The target is a thioesterase from Pseudomonadota, possibly one domain of a larger protein. Its site consists mostly of loops, with two strand residues, and mixes hydrophobic and charged side chains.

Target sequence: MRRLSRIAETLEVDVAFHDVDMMGVVWHGQYLRYLENARWALMNRIGYGFEVILASGFVWPVIECHVRYVRPARFGDRLSVQASLVEWENRLAVNYLVADARTGERVARGRTVQVAVDRGSGAMQFASPPDFLRAVRKVLAGPTEPPA

Starting binder, 72 residues: MTEEELREEIRQALVAELKRENERAIAKIRALGLSDEEFKKLQWKASVYYMNKLQRKIKQKGKEVFGDEDDD

The predicted pose of the binder on its target:
Amino acid sequence: MRRLSRIAETLEVDVAFHDVDMMGVVWHGQYLRYLENARWALMNRIGYGFEVILASGFVWPVIECHVRYVRPARFGDRLSVQASLVEWENRLAVNYLVADARTGERVARGRTVQVAVDRGSGAMQFASPPDFLRAVRKVLAGPTEPPA
Amino acid sequence: MTEEELREEIRQALVAELKRENERAIAKIRALGLSDEEFKKLQWKASVYYMNKLQRKIKQKGKEVFGDEDDD
Repeated sequence: MRRLSRIAETLEVDVAFHDVDMMGVVWHGQYLRYLENARWALMNRIGYGFEVILASGFVWPVIECHVRYVRPARFGDRLSVQASLVEWENRLAVNYLVADARTGERVARGRTVQVAVDRGSGAMQFASPPDFLRAVRKVLAGPTEPPA
Repeated sequence: MTEEELREEIRQALVAELKRENERAIAKIRALGLSDEEFKKLQWKASVYYMNKLQRKIKQKGKEVFGDEDDD
């Protein structure tokens, strides 16, 4: 069952000239950079951004990356890149939706999975580190605006 | 006991099981006397294998015990 998550962040990105290939469409590998930037925005929202990770004694290598390309994007397009945290207990899994920011049309979908690895020993953590889990739980326990 | 509590107990038990299996595999690899680079490569492969196994077992237990459905 796909896990629904209230922990999400969206970046808007203008497609730059250097993002496109000879056919005038965004190069398929460039989407990985869009996804990564949205994930950092998500991690900053959680309070587990780059400086926190650097101090944690862990690294978080990617072990899976999947992208499905639905519709081309071109120079001058504005994209909405939403990153949603969907797993945190044993690994860090993020689902992504790339959409045209003006029309809402889906452009791409993605998923990354990262794992915590102790920097000194190289030991993979089969339960996510407590500091990461505390950061996630704090966001989940934070104020929620009541439904209308 | 709530369903969430039972799910967490099952998850923690599977974490302990797969962590132990991984540690045993790494101990065998360490006994080979490989270079640091070769050891880290095999340690990585073993750890990814057991992390993937953990996730498969968690998913399978979700189906067997709680009637969870497959993700799309």

Structures and binding effects here are computed rather than measured, and may be mistaken.

Two binder helices met the site: helix 1 lay against target Glu89 and Phe126, while helix 2 reached Ile63, Arg91, Val115, Met124 and Phe126. Mutations below are in the binder, and their contact partners belong to the target. The starting design served as the current lead until replaced.

Trial 1 changed Lys19 to Leu in helix 1 and Leu54 to Lys in helix 2. Lys19 had grazed Phe126, and Leu54 had rested against Asn90 and Phe126. The pair was predicted to be severely damaging. No reliable binding arrangement emerged, perhaps because a charged lysine suited the aromatic surface poorly.

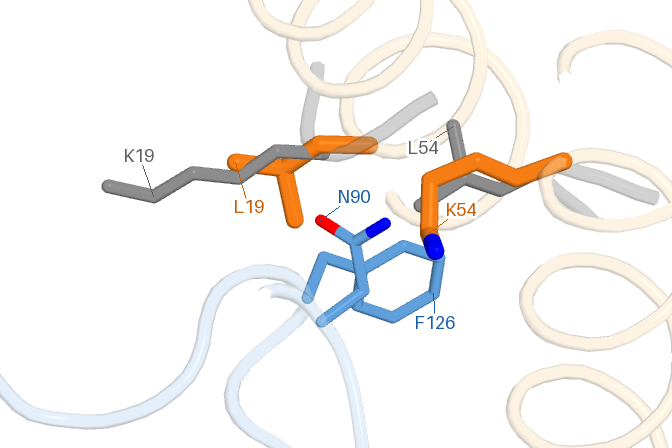
Leu54 to Lys and Lys19 to Leu near target Asn90 and Phe126, with old side chains gray, new ones orange and target residues blue. Here and below, any dashes link polar atoms that lie close in one sampled model; the text follows the consensus of the predictions, so the two can differ.

Trial 2 made Val48 to Ile and Leu54 to Val in helix 2, where Val48 had only brushed Ile63 and Met124. The modelled interaction became much weaker. Ile48 reached both partners, but the shorter Val54 kept only Phe126, suggesting that leucine's reach mattered.

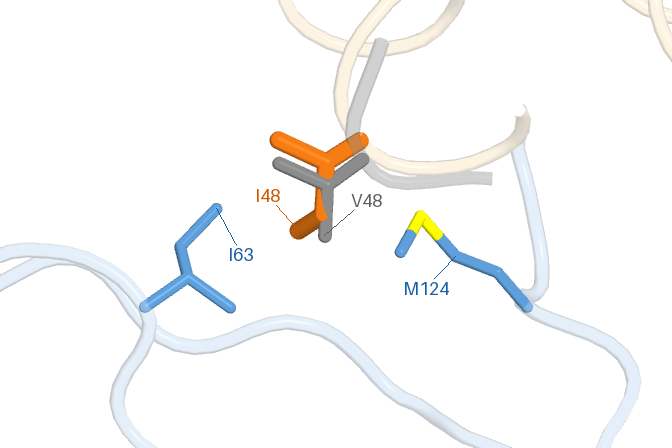
Val48 to Ile with target Ile63 and Met124.

Trial 3 combined Asn22 to Trp in helix 1 with Gln55 to Ser in helix 2. Asn22 had touched Phe126, while Gln55 had hydrogen-bonded to Glu87 and leaned on Arg91. This design was predicted to bind more weakly. Trp22 gained no partner, and Ser55 hydrogen-bonded to Arg91 instead. Binder Lys59 also came near Arg91, possibly adding repulsion.

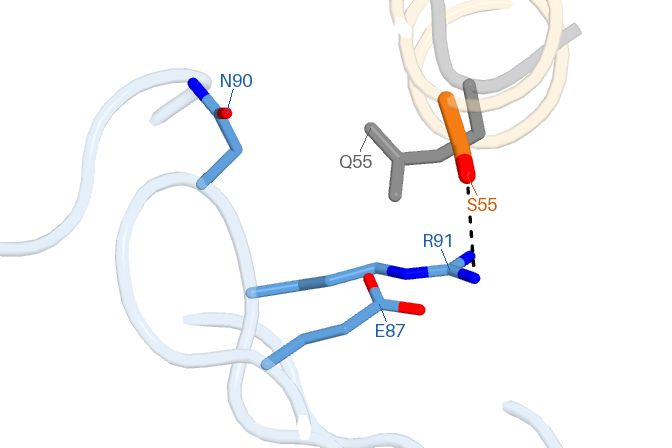
Gln55 to Ser with target Glu87, Asn90 and Arg91.

In trial 4, helix 2 received Met51 to Tyr and Ile58 to Ser. Met51 had nestled among Val115, Met124 and Phe126, whereas Ile58 had skimmed Asn90. Predicted binding weakened sharply. Tyr51 hydrogen-bonded to Glu64 and Arg91 but left Phe126, and Ser58 found no stable partner. Binder Arg11 lost its salt bridge to Glu89, so the larger ring may have shifted the interface.

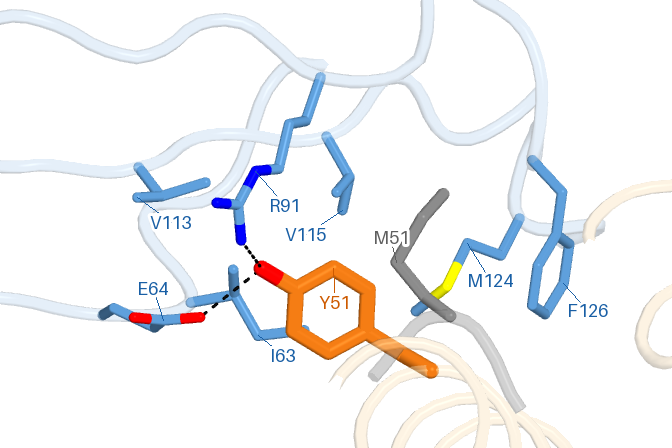
Met51 to Tyr among target Ile63, Glu64, Arg91, Val115, Met124 and Phe126.

Trial 5 made Ser35 to Gly, Tyr50 to Ile and Met51 to Phe. Ser35 sat in a loop without lasting target contact, and Tyr50, in helix 2, had flanked Phe126. The set was predicted to be damaging. Ile50 retained Phe126 and Phe51 added Ile63, Asn90 and Arg91, but binder Leu54 lost Asn90. A rigid ring may have fitted less well than flexible methionine.

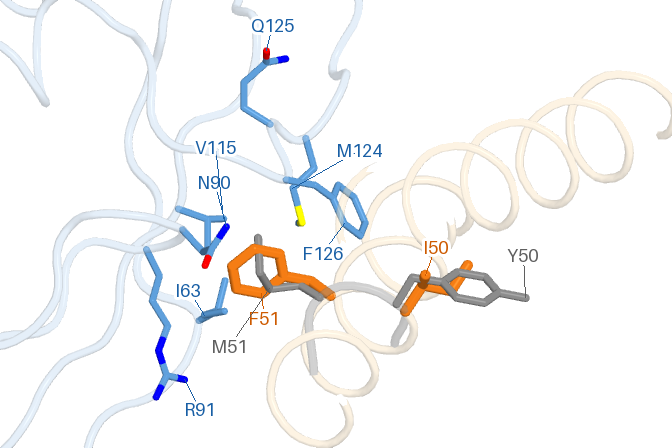
Met51 to Phe and Tyr50 to Ile near target Ile63, Arg91, Val115, Met124 and Phe126.

Trial 6 introduced Val15 to Phe in helix 1, with Tyr50 to Phe and Asn52 to Gln in helix 2. The first two had contacted Phe126, and Asn52 had brushed Ile63 and Arg91. Much weaker binding was predicted. Both new rings met Phe126, and Phe15 added Ala127. Its bulk may have displaced helix 1, since binder Arg11 lost its salt bridge.

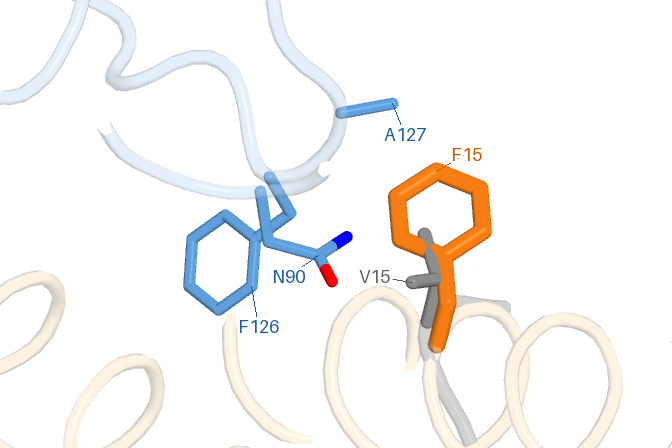
Val15 to Phe with target Asn90, Phe126 and Ala127.

Trial 7 joined Glu17 to Gln and Leu18 to Met in helix 1 with Val48 to Leu. Glu17 had no lasting partner, Leu18 had lain against Phe126, and Val48 had grazed Ile63 and Met124. The combination was predicted to be advantageous and became the current lead. Leu48 settled against Ile63, while Met18 loosened from Phe126 and Gln17 stayed free. Better hydrophobic filling at 48 was a plausible cause, though not isolated.

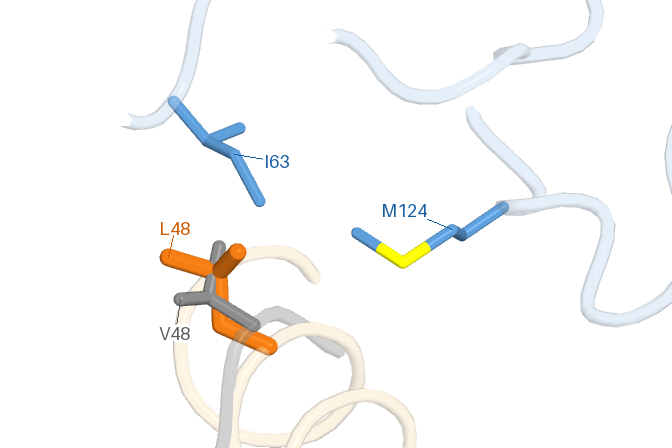
Val48 to Leu with target Ile63 and Met124.

Trial 8 made Lys19 to Glu and, in helix 2, Gln43 to Arg. Lys19 now rested on Phe126, and Gln43 had hydrogen-bonded to the backbone of Ser121 and Gly122. Predicted to bind more tightly, this design became the current lead. Glu19 kept Phe126, and Arg43 kept the Ser121 bond and contact with Gly122. Binder Arg11 gained a bond to the Glu89 backbone, and binder Trp44 traded Pro61 for Val117, suggesting better overall seating.

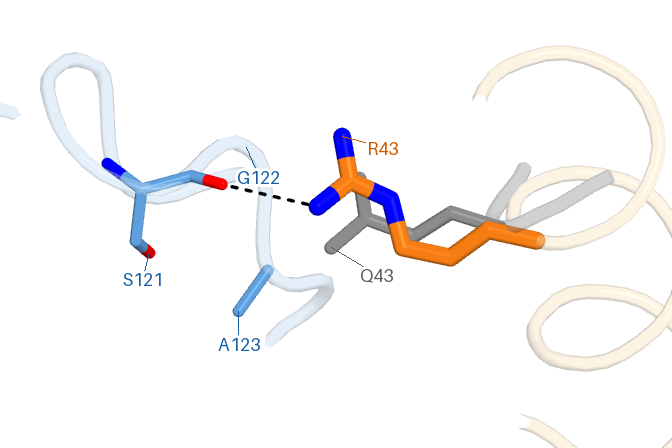
Gln43 to Arg with target Ser121, Gly122 and Ala123.

Trial 9 revisited those positions, beside Phe126 and Ser121, with Glu19 to Phe and Arg43 to Met. The modelled interaction weakened greatly. Phe19 lost steady target contact, and Met43, lacking a side-chain donor, kept Gly122 without the Ser121 bond. Binder Arg11 also lost its backbone bond, so reduced polar anchoring probably contributed.

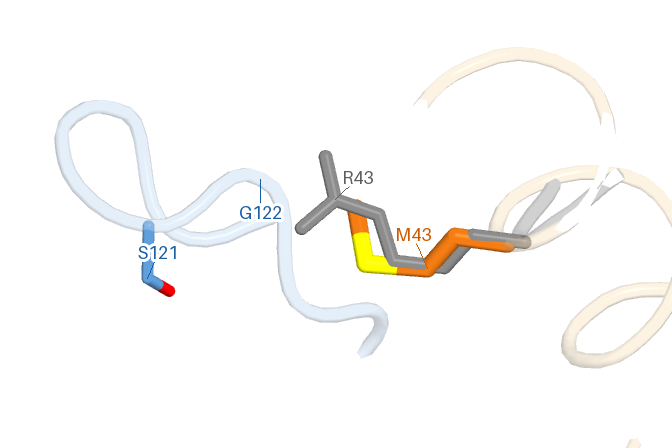
Arg43 to Met with target Ser121 and Gly122.

Trial 10 made Arg11 to His in helix 1, plus Tyr50 to Val and Gln55 to Tyr. Arg11 had gripped Glu89 through a salt bridge and a backbone bond, Tyr50 had touched Phe126, and Gln55 had touched Arg91. These were predicted to be highly damaging. Val50 kept Phe126 and Tyr55 bonded to Glu87, but His11 switched to Asn90. Shorter and mostly neutral, histidine probably could not replace arginine's charge pairing.

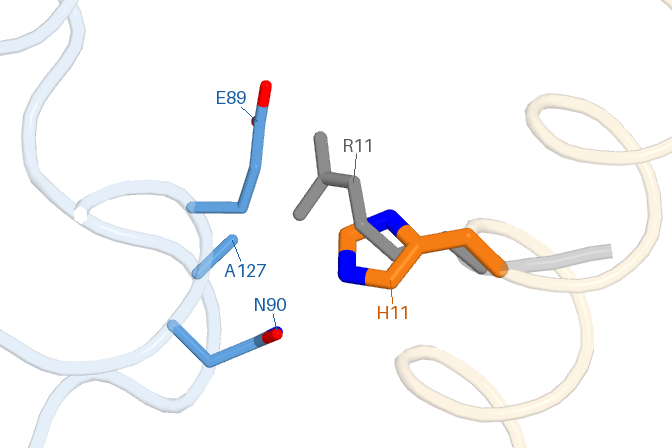
Arg11 to His with target Glu89, Asn90 and Ala127.

Trial 11 combined Glu19 to Lys, Leu48 to Tyr and Asp71 to Glu. Glu19 had contacted Phe126, Leu48 had spanned Ile63 and Met124, and Asp71, in the tail, had no stable partner. The design was predicted to bind more weakly. Lys19 kept Phe126 and Glu71 formed a salt bridge with target Arg2. Tyr48 bonded to Glu64 but left Met124, perhaps a poor exchange for hydrophobic packing.

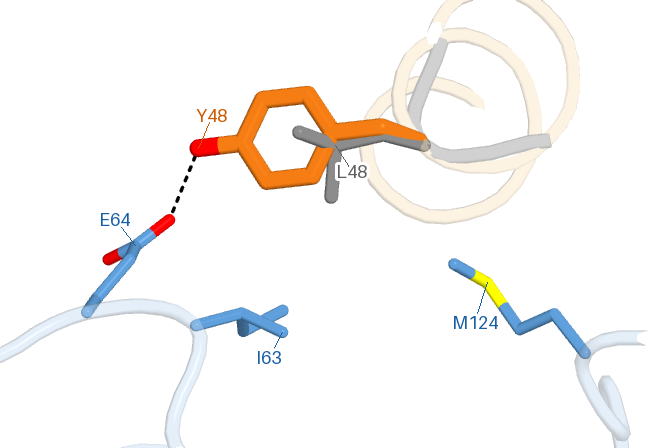
Leu48 to Tyr with target Ile63, Glu64 and Met124.

Trial 12 changed Arg43 to Asn and Trp44 to Ile. Arg43 had held the Ser121 backbone, and Trp44 had covered Ile63, Val117 and Met124. Predicted binding fell steeply. The complex could not be modelled with confidence, possibly because two smaller neighbours left this end of the site unfilled.

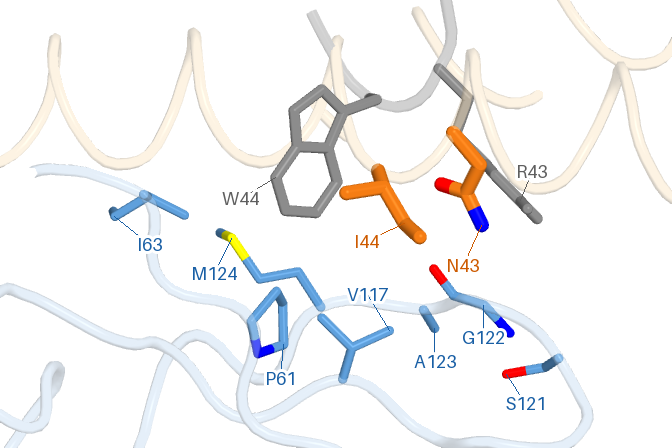
Trp44 to Ile and Arg43 to Asn near target Ile63, Val117, Ser121, Gly122 and Met124.

Trial 13 paired Ser47 to Val in helix 2 with Glu69 to Trp in the tail. Ser47 had touched Met124, and Glu69 had no lasting partner. The modelled interaction grew far weaker. Trp69 stayed free and Val47 added Phe126, but binder Val15 and Asn22 lost that ring. The branched valine may have crowded helix 1 away.

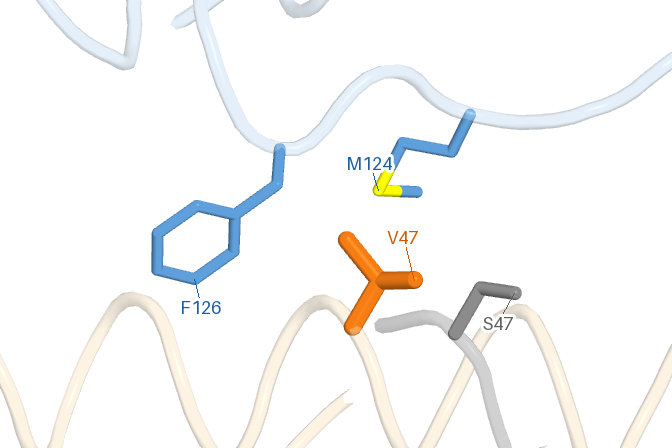
Ser47 to Val with target Met124 and Phe126.

Trial 14 made Arg11 to Gln, Arg43 to Gln and Leu48 to Asp, at positions that had engaged Glu89, Ser121 and the Ile63–Met124 patch respectively. The changes were predicted to be very damaging. All three new residues made only glancing contact. Losing the salt bridge and placing a charge beside hydrophobic residues were both likely costs.

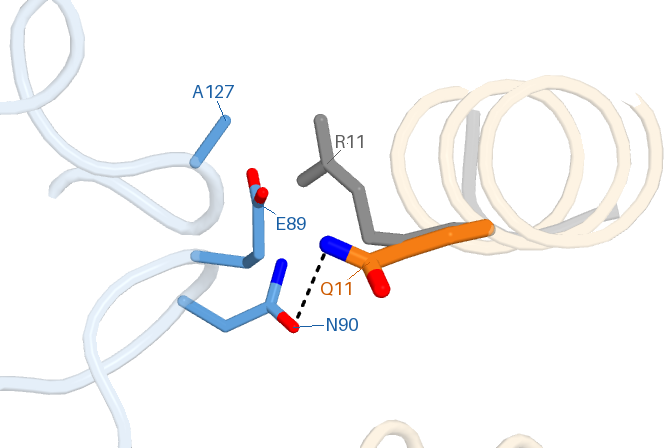
Arg11 to Gln with target Glu89, Asn90 and Ala127.

Trial 15 introduced Asn22 to Met and Gln55 to Glu, replacing residues that had rested on Phe126 and Arg91 respectively. This variant was predicted to bind far more weakly. Met22 kept Phe126. Glu55 formed a salt bridge with Arg91 but also sat near Glu87, whose like charge may have offset the gain.

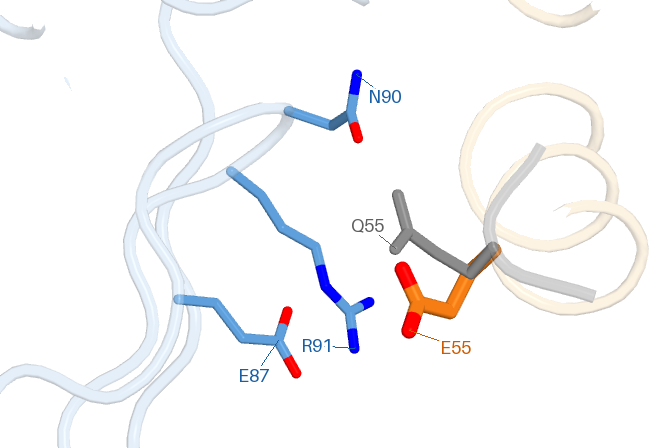
Gln55 to Glu with target Glu87, Asn90 and Arg91.

Trial 16 made Asn22 to Leu, Tyr50 to Leu and Met51 to Arg. All three had contacted Phe126, with Met51 also reaching Arg91, Val115 and Met124. A large loss of binding was predicted. Both leucines kept Phe126, and Arg51 bonded to the backbone of Asn90, Gln125 and Phe126. Those bonds may not have repaid burying a charge among hydrophobic side chains.

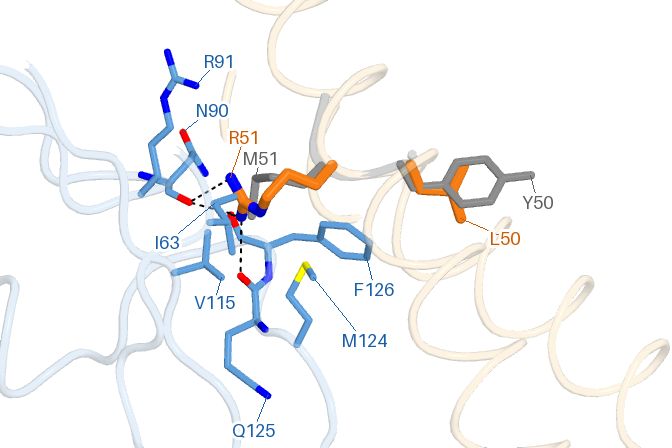
Met51 to Arg and Tyr50 to Leu near target Asn90, Val115, Met124, Gln125 and Phe126.

Trial 17 combined Arg11 to Phe, Tyr50 to Ala and Gln55 to Tyr, where the old residues had met Glu89, Phe126 and Arg91 respectively. The modelled interaction became weaker. Ala50 still touched Phe126, and Tyr55 bonded to Glu87. Phe11 lay across Glu89, Asn90 and Ala127, packing that may have partly compensated for the missing salt bridge.

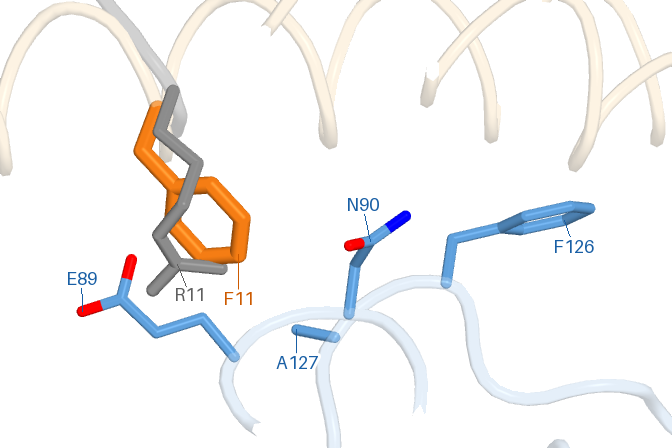
Arg11 to Phe with target Glu89, Asn90, Phe126 and Ala127.

The best design overall came from trial 8, with a confidently modelled interface and tighter predicted binding than the start. It carried Glu17 to Gln, Leu18 to Met, Lys19 to Glu, Gln43 to Arg and Val48 to Leu.

Final binder: MTEEELREEIRQALVAQMERENERAIAKIRALGLSDEEFKKLRWKASLYYMNKLQRKIKQKGKEVFGDEDDD

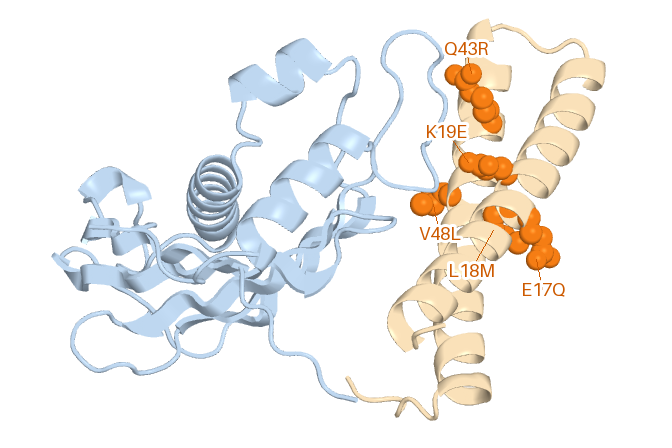
The final complex, with the target pale blue, the binder pale orange and side chains differing from the start as orange spheres.

Since every trial combined mutations, individual preferences remain inferences. The predictions favor a hydrophobic centre on helix 2: a broad aromatic at binder position 44, leucine at 48, flexible methionine at 51 and leucine at 54, together covering target Ile63, Val115, Val117, Met124 and Phe126. Binder Val15, Glu19, Asn22 and Tyr50 complete the surroundings of Phe126, with a small residue at 47 leaving room. At the edges, the predictions favor arginine at 11 for target Glu89, a long hydrogen-bond donor at 43 for the Ser121 backbone, and neutral glutamine at 55 near the oppositely charged Glu87 and Arg91. They argue against charges at 48, 51 or 54, shrinking 44 or 54, extra bulk at 15, 47 or 51, and adding new contacts at the expense of these anchors.